# Designing a nanobody against a V-type proton ATPase subunit

A glutamate on a helix, with a proline and a tyrosine just before it in the chain, marks our site on a eukaryotic V-type proton ATPase subunit. The binder is a nanobody, and both chains are numbered sequentially, without an antibody numbering scheme. Structures and outcomes alike are computed, not measured, with each change judged by how a model rates the predicted interface.

Target: MNVEIIRNTLYRSYLEDFYKFCKRLGGKTAEVMSEILAFEADRRAIIITINSFDTELSKDDRAKLYPRCGKLYPEGLVGLSKADDYDQVKQVCEYYSDYRALFEGSGLQPGEKALEDKFLEYEVKLNVLSFLHQFHFGVFYAFIKLKEQEMRNIIWIAECISQRHRAKIDNYIPIL

Starting nanobody: EVQLVESGGGLVQAGGSLRLSCVASGITFSDSKMAWYRQPPGNERDWVATIRGSTIMYADSVKGRFTVSRDNAKNTLYLQMNSLEPEDTATYYCWDSDDPIWGQGTLVTVSS

The two are predicted to dock like this:
Amino acid sequence: MNVEIIRNTLYRSYLEDFYKFCKRLGGKTAEVMSEILAFEADRRAIIITINSFDTELSKDDRAKLYPRCGKLYPEGLVGLSKADDYDQVKQVCEYYSDYRALFEGSGLQPGEKALEDKFLEYEVKLNVLSFLHQFHFGVFYAFIKLKEQEMRNIIWIAECISQRHRAKIDNYIPIL
Amino acid sequence: EVQLVESGGGLVQAGGSLRLSCVASGITFSDSKMAWYRQPPGNERDWVATIRGSTIMYADSVKGRFTVSRDNAKNTLYLQMNSLEPEDTATYYCWDSDDPIWGQGTLVTVSS
């Protein structure tokens, strides 16, 4: 059994269970966390699909890895499972207004952000917005996610210095 | 909370028609994404159709034969199944994006 398949299967189970738990809590916690976790689920489905194009993973096996708690579920995930290339993934996401803008630009030209950076920016936005509401447990999760992004930024800056890619040092994802 | 109750299943001859209903109890029906699924005997659940606002999408296997509609006054989602084939035999489930729980479903059997 492939380690990558095991890892993705565990993440799917984690996201689905965590989403259900937060929905059971109800109130503002459910509202905030469902938005954050739904995007995390959809980001993983999109990334699994794009990364599968160069692998032996069948479309049926690809679909089994998708978390089923995002906004793409169920019809968007069916579309992703059938996708053959990046443009078809983009076409699926065009039906979802929140995601459509994330696919603007190719990331191949100067000044264009890569898709992964756009996902991280969007996640930062959702986690920051959780602090606009009081009396919910979602702020604890959001705080952790923002600290994770801070760590990614630090590692990115250190890597740029280490490999003398100083022109790229400002490509980190601002959290404030 | 939303509760979903499926009905309208039964035995039907191939080529026949059947109309399934899903009655929702709880909050406003028109704002949620809803879907139909089916579980053939001994197999996993398969997506059939989704309705979100005015947008309706169908699985390739049912396009042109099945039609989804909803009646917001009755809080009811419908699945009109035409030109039924034995391969359509399954337990049919209604699903709502805000309800993480599956109902009992309604059994459709298509005989040849």

That glutamate is the target's E75. At the start, it forms a salt bridge with the binder's K33, hydrogen-bonds with T50, and lies against M57 and W47. The binder's Y37 and W95 rest on the target's Y73 and P74, while its D60 pairs with the target's K82.

Each variant is made from the current lead, the best design so far, and compared with it. Substitutions are always in the binder.

## 1. Positions 57 and 100

What happens with M to L at position 57 and P to G at position 100? M57, in CDR2, lies against the target's E75, while P100, in CDR3, makes no lasting contact.

Prediction: The variant ranks worse, and the model cannot place it with confidence. Branched leucine may fit less well than flexible methionine, or glycine may loosen CDR3.

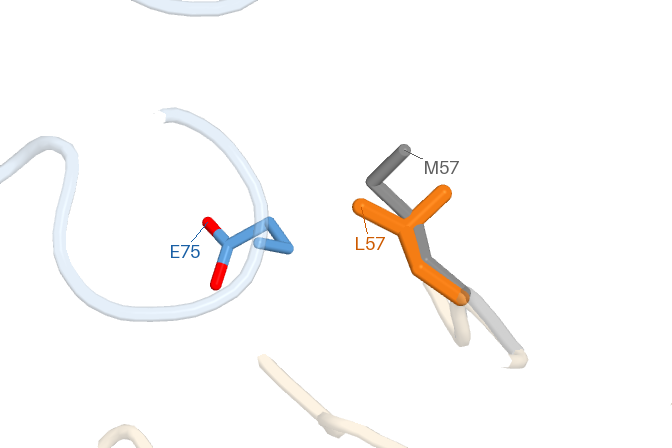
M to L at position 57, overlaid on the earlier pose near E75, with the old side chain gray, the new one orange and target residues blue. Here and below, any dashes link polar atoms that lie close in one sampled model; only those that persist from model to model count as bonds in the text.

## 2. Positions 33 and 97

Can we combine K to Y at position 33 with S to G at position 97? K33, in CDR1, pairs with the target's E75 and hydrogen-bonds to the backbone of K71 and Y73. S97, in CDR3, has no steady partner.

Prediction: The modelled interaction gets weaker, with no reliable pose. Tyrosine cannot form the salt bridge, a plausible cause, though glycine may contribute.

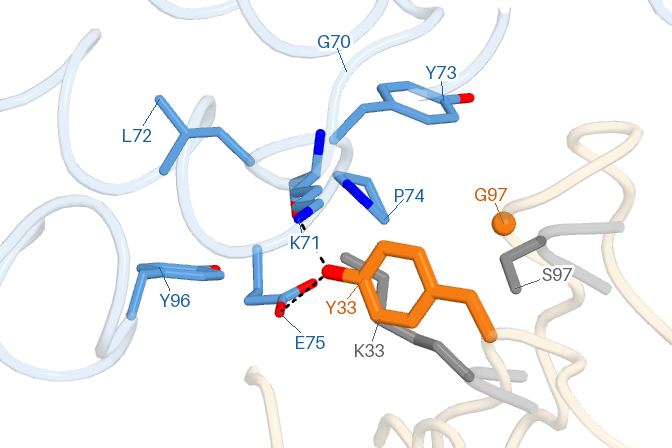
K to Y at position 33 and S to G at position 97, with target residues G70 to E75 and Y96.

## 3. Positions 33 and 98

What about K to R at position 33, with D to H at position 98? Arginine keeps the charge that K33 offers the target's E75. D98, in CDR3, only grazes the target's K23.

Prediction: The pair is predicted to be deleterious, and the placement becomes uncertain. Arginine's broad, flat tip may not fit where lysine's compact amine does, although histidine could also be responsible.

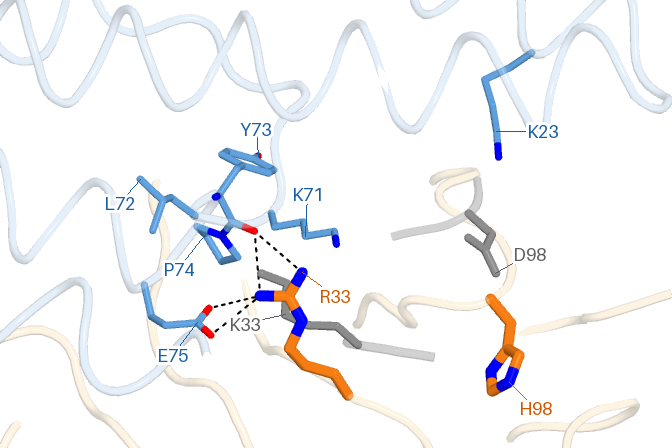
K to R at position 33 and D to H at position 98, with target residues K23 and K71 to E75.

## 4. Positions 52 and 97

How do R to D at position 52 and S to Y at position 97 fare? R52, in CDR2, brushes the target's Y96, and S97 has no regular contact.

Prediction: By the model, this variant is less likely to bind, and no dependable pose emerges. The old contacts explain little, but an acid in CDR2 might repel E75, or tyrosine might crowd the interface.

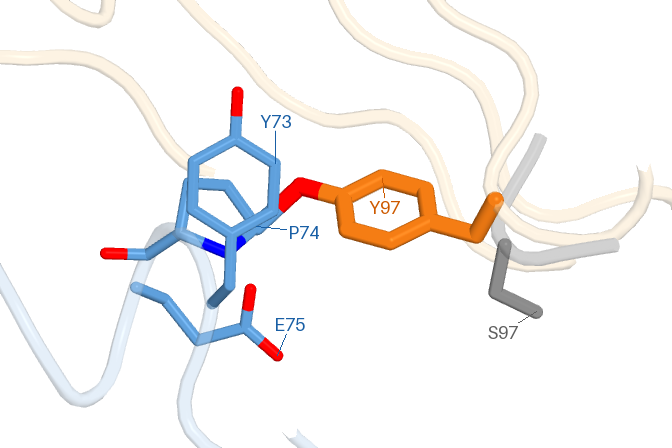
S to Y at position 97, with the target's Y73, P74 and E75.

## 5. Positions 50 and 97

Suppose we pair T to R at position 50 with S to Y at position 97: what follows? T50, in CDR2, both touches and hydrogen-bonds to the target's E75, while S97 is unengaged.

Prediction: The change is predicted to weaken binding and leaves the pose unsettled. Arginine complements glutamate in charge but may be too long for threonine's space. Tyrosine at 97 remains a suspect too.

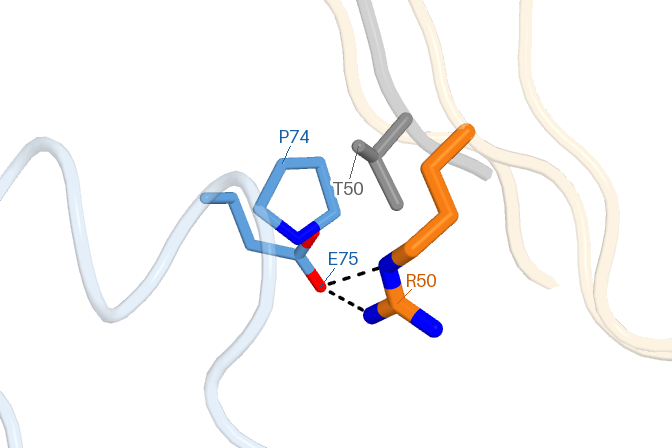
T to R at position 50, beside the target's P74 and E75.

## 6. Positions 30 and 52

What do we expect from S to K at position 30 and R to Q at position 52? S30, in CDR1, has no steady contact, and R52 just reaches the target's Y96.

Prediction: This variant ranks better and becomes the current lead, so both substitutions carry forward. Neither K30 nor Q52 makes a lasting contact, which leaves the gain unexplained.

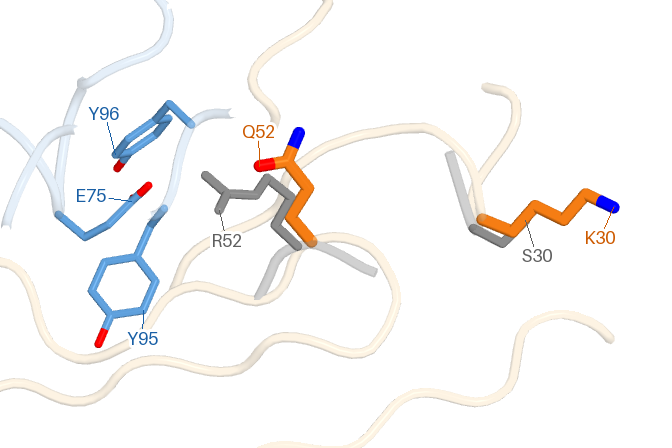
R to Q at position 52 and S to K at position 30, with the target's E75, Y95 and Y96.

## 7. Positions 33 and 57

How does the complex respond to K to D at position 33 and M to T at position 57? Both old residues meet the target's E75, lysine through charge and methionine through packing.

Prediction: The modelled interaction gets much weaker, and the binder has no trustworthy placement. Aspartate probably turns attraction into repulsion, while the shorter threonine offers less packing surface.

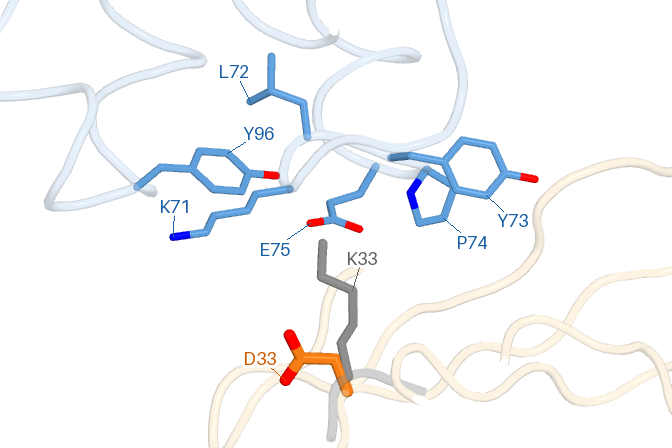
K to D at position 33, overlaid on the earlier pose, with target residues K71 to E75 and Y96.

## 8. Positions 33 and 98

What comes of K to P at position 33 with D to N at position 98? K33 holds the target's E75 and nearby main chain. In the current lead, D98 has a backbone hydrogen bond with the target's K23.

Prediction: The variant ranks far worse, without a convincing pose. Proline can supply none of lysine's polar bonds and may distort CDR1, so it is the likelier cause.

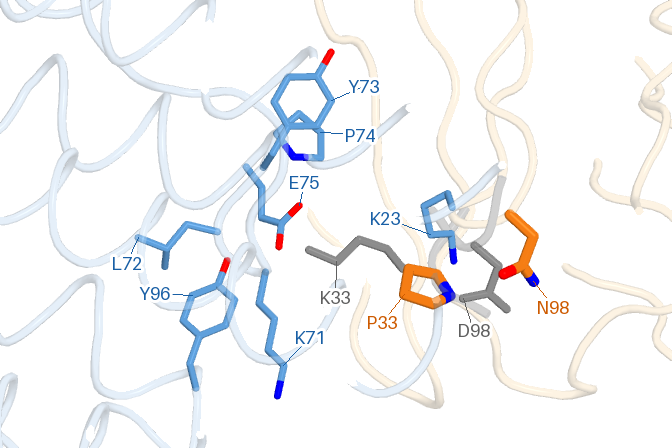
K to P at position 33 and D to N at position 98, overlaid on the earlier pose, with target residues K23, K71 to E75 and Y96.

## 9. Positions 50 and 98

Where do T to H at position 50 and D to Q at position 98 take us? T50 hydrogen-bonds to the target's E75, and D98 has its backbone link with K23.

Prediction: Binding is predicted to weaken sharply, and the model settles on no clear arrangement. Histidine, like arginine, may be too bulky at 50, but neither is tested alone.

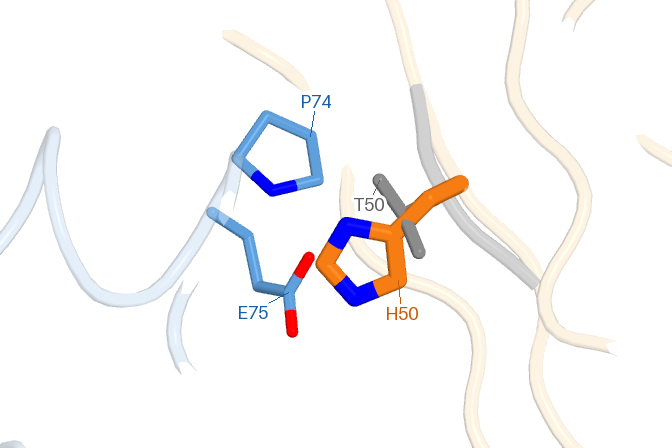
T to H at position 50, overlaid on the earlier pose, beside the target's P74 and E75.

## 10. Positions 33 and 95

What if K to Y at position 33 comes with W to I at position 95? K33 bonds to the target's E75 and backbone, and the binder's W95, in CDR3, rests on the target's Y73 and P74.

Prediction: This combination is predicted to be strongly deleterious, with the pose in doubt. It removes both a charge and a broad aromatic face, and either loss could matter.

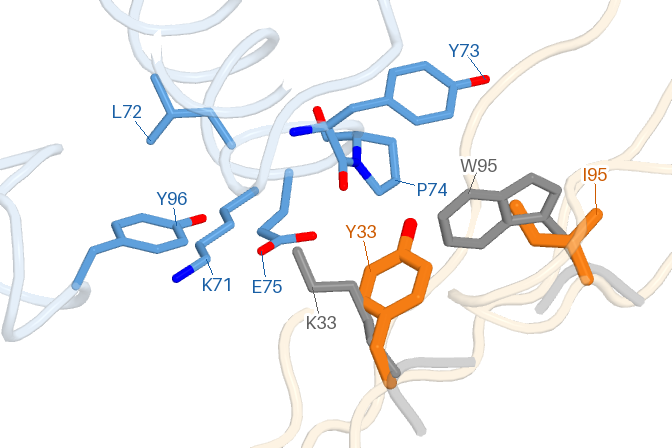
K to Y at position 33 and W to I at position 95, overlaid on the earlier pose, with target residues K71 to E75 and Y96.

## 11. Positions 33 and 35

How about K to I at position 33 and A to L at position 35, both in CDR1? K33 makes polar bonds to the target's K71, Y73 and E75, while A35 lightly touches its P74.

Prediction: The model finds this variant far less likely to bind and cannot position it reliably. Isoleucine presumably leaves those polar groups unsatisfied, and leucine may crowd the proline.

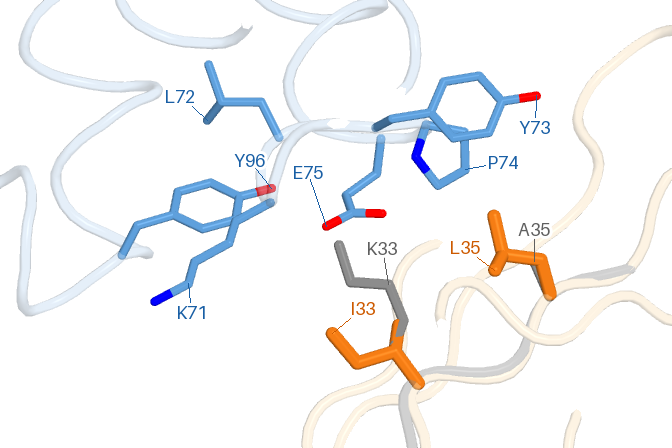
K to I at position 33 and A to L at position 35, overlaid on the earlier pose, with target residues K71 to E75 and Y96.

## 12. Positions 31 and 54

What is the effect of D to N at position 31, in CDR1, and S to D at position 54, in CDR2? Neither old residue contacts the target consistently.

Prediction: The pair is predicted to be about neutral, and the current lead stays. The new residues also lack steady partners, which probably explains the indifference.

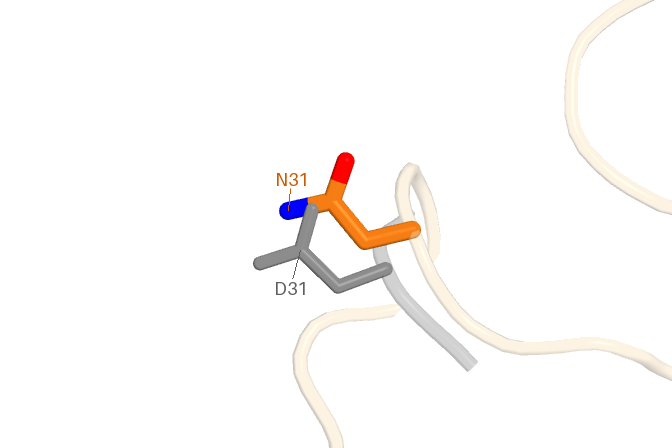
D to N at position 31, with no target residue close enough to draw.

## 13. Positions 57 and 97

What should M to F at position 57 and S to R at position 97 do? M57 lies against the target's E75, and in the current lead S97 grazes the target's Y19.

Prediction: The modelled interaction gets much stronger, and this variant becomes the current lead. F57 keeps the E75 contact and also reaches the target's Y95. R97 hydrogen-bonds to the target's backbone at C69 and G70. An aromatic ring suits a tyrosine neighbor, and arginine is a long donor suited to loop carbonyls, so both may contribute.

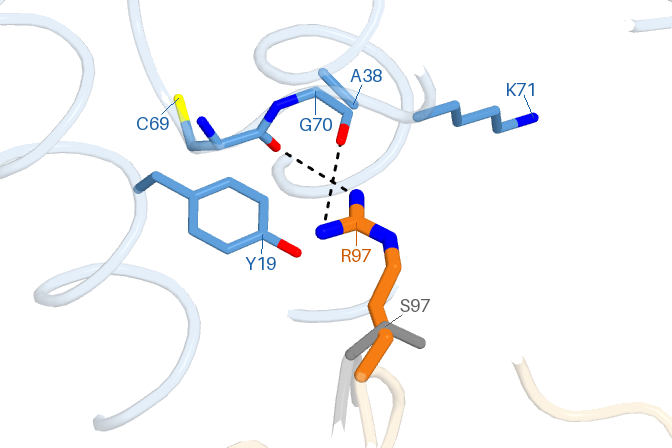
S to R at position 97, with the target's Y19, A38, C69, G70 and K71.

## 14. Positions 57 and 97

Now what of F to M at position 57 with R to H at position 97? F57 touches the target's E75 and Y95, and R97 bonds to its backbone at C69 and G70.

Prediction: The variant ranks far worse. M57 touches E75 but loses Y95, and H97 keeps the bond to G70 but loses C69. Both side chains seem to lack the reach of those they replace.

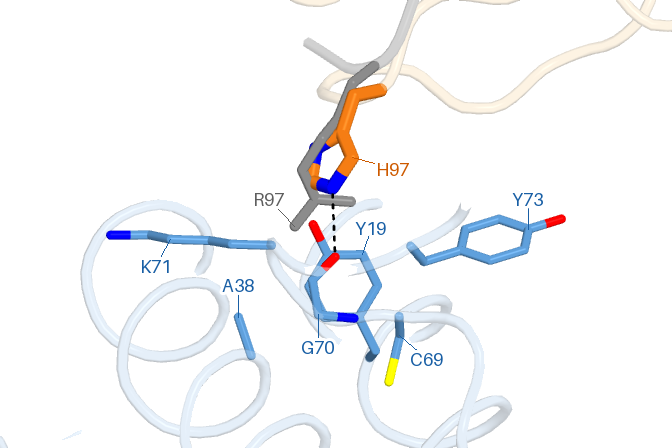
R to H at position 97, with the target's Y19, A38, C69 to K71 and Y73.

## 15. Positions 33 and 57

What results from K to M at position 33 and F to L at position 57? K33 supplies its salt bridge and backbone bonds, and F57 spans the target's E75 and Y95.

Prediction: A large weakening of binding is predicted, with no secure pose. Methionine resembles lysine in shape but lacks the amine, and leucine lacks the ring. Either may account for the drop.

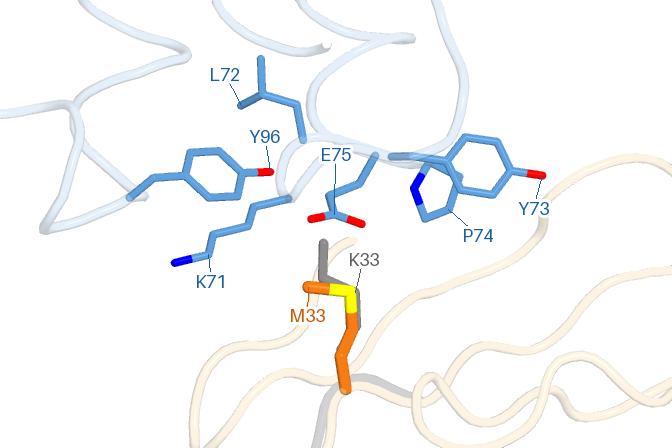
K to M at position 33, overlaid on the earlier pose, with target residues K71 to E75 and Y96.

## 16. Positions 57 and 97

And F to L at position 57 with R to H at position 97? Again, F57 covers the target's E75 and Y95, while R97 holds the backbone of C69 and G70.

Prediction: By the model, binding is much less likely, and the placement is unresolved. Variant 14 differs only in having methionine at 57 and retains a pose, suggesting that leucine's branched shape fits poorly here.

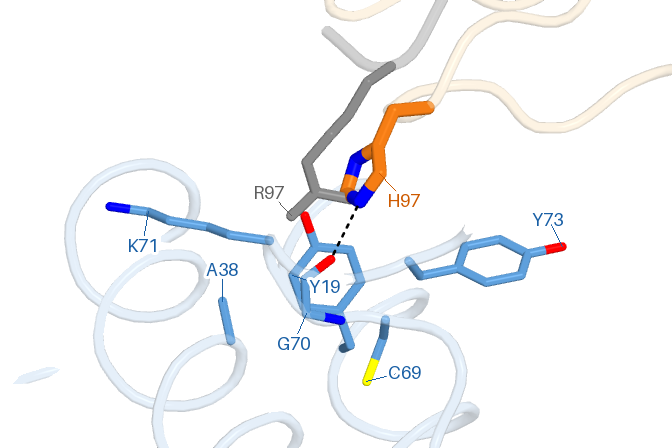
R to H at position 97, shown with target residues Y19, A38, C69 to K71 and Y73.

## 17. Positions 56 and 57

What do I to T at position 56 and F to W at position 57 bring? I56, in CDR2, has no steady contact, and F57 sits against the target's E75 and Y95.

Prediction: The pair is predicted to be beneficial and is kept. W57 retains both contacts, while T56 makes no lasting one. Elsewhere, the binder's T55 now packs against the target's Y95, K33 against E75, and R97 against K71. The larger ring may seat the binder more snugly, though threonine could also influence the loop.

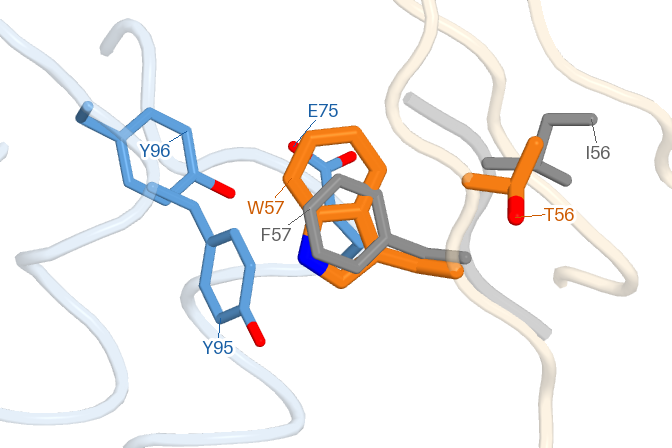
F to W at position 57 and I to T at position 56, with the target's E75, Y95 and Y96.

## What the target wants

Variant 17 is the best design overall, carrying K30, Q52, T56, W57 and R97 in place of the starting residues. It ranks far better than the start, and its predicted interface is moderately confident.

Final nanobody: EVQLVESGGGLVQAGGSLRLSCVASGITFKDSKMAWYRQPPGNERDWVATIQGSTTWYADSVKGRFTVSRDNAKNTLYLQMNSLEPEDTATYYCWDRDDPIWGQGTLVTVSS

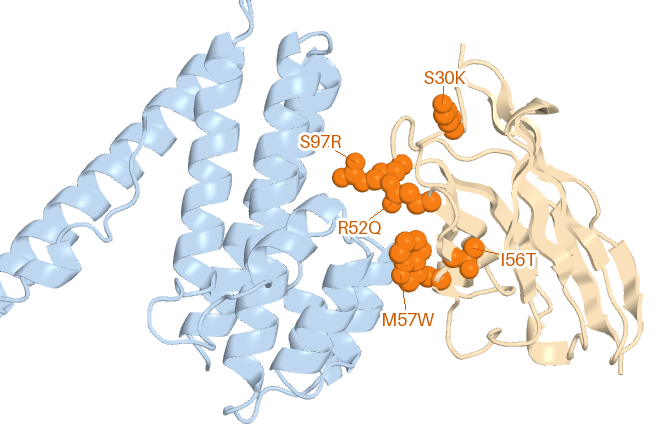
The final complex, with the target pale blue, the binder pale orange and the side chains that differ from the start as orange spheres.

Because substitutions come in pairs, individual preferences are inferences. Around the target's E75, the predictions favor lysine at binder position 33, which answers both the acid and the neighboring backbone, and a small hydrogen-bonding residue such as threonine at 50. They favor a large aromatic at 57, reaching the target's Y95, and arginine at 97 for the backbone of C69 and G70.

The binder's Y37, W47 and W95 provide aromatic packing around the target's P74, with Y37 also hydrogen-bonding to Y73, and D60 supplies an acid for the target's K82. Of these, only W95 is ever substituted, so the others are supported by modelled contacts alone.

The predictions argue against replacing K33, even with arginine, and against bulk at 50, leucine or threonine at 57, isoleucine at 95, and glycine, tyrosine or histidine at 97.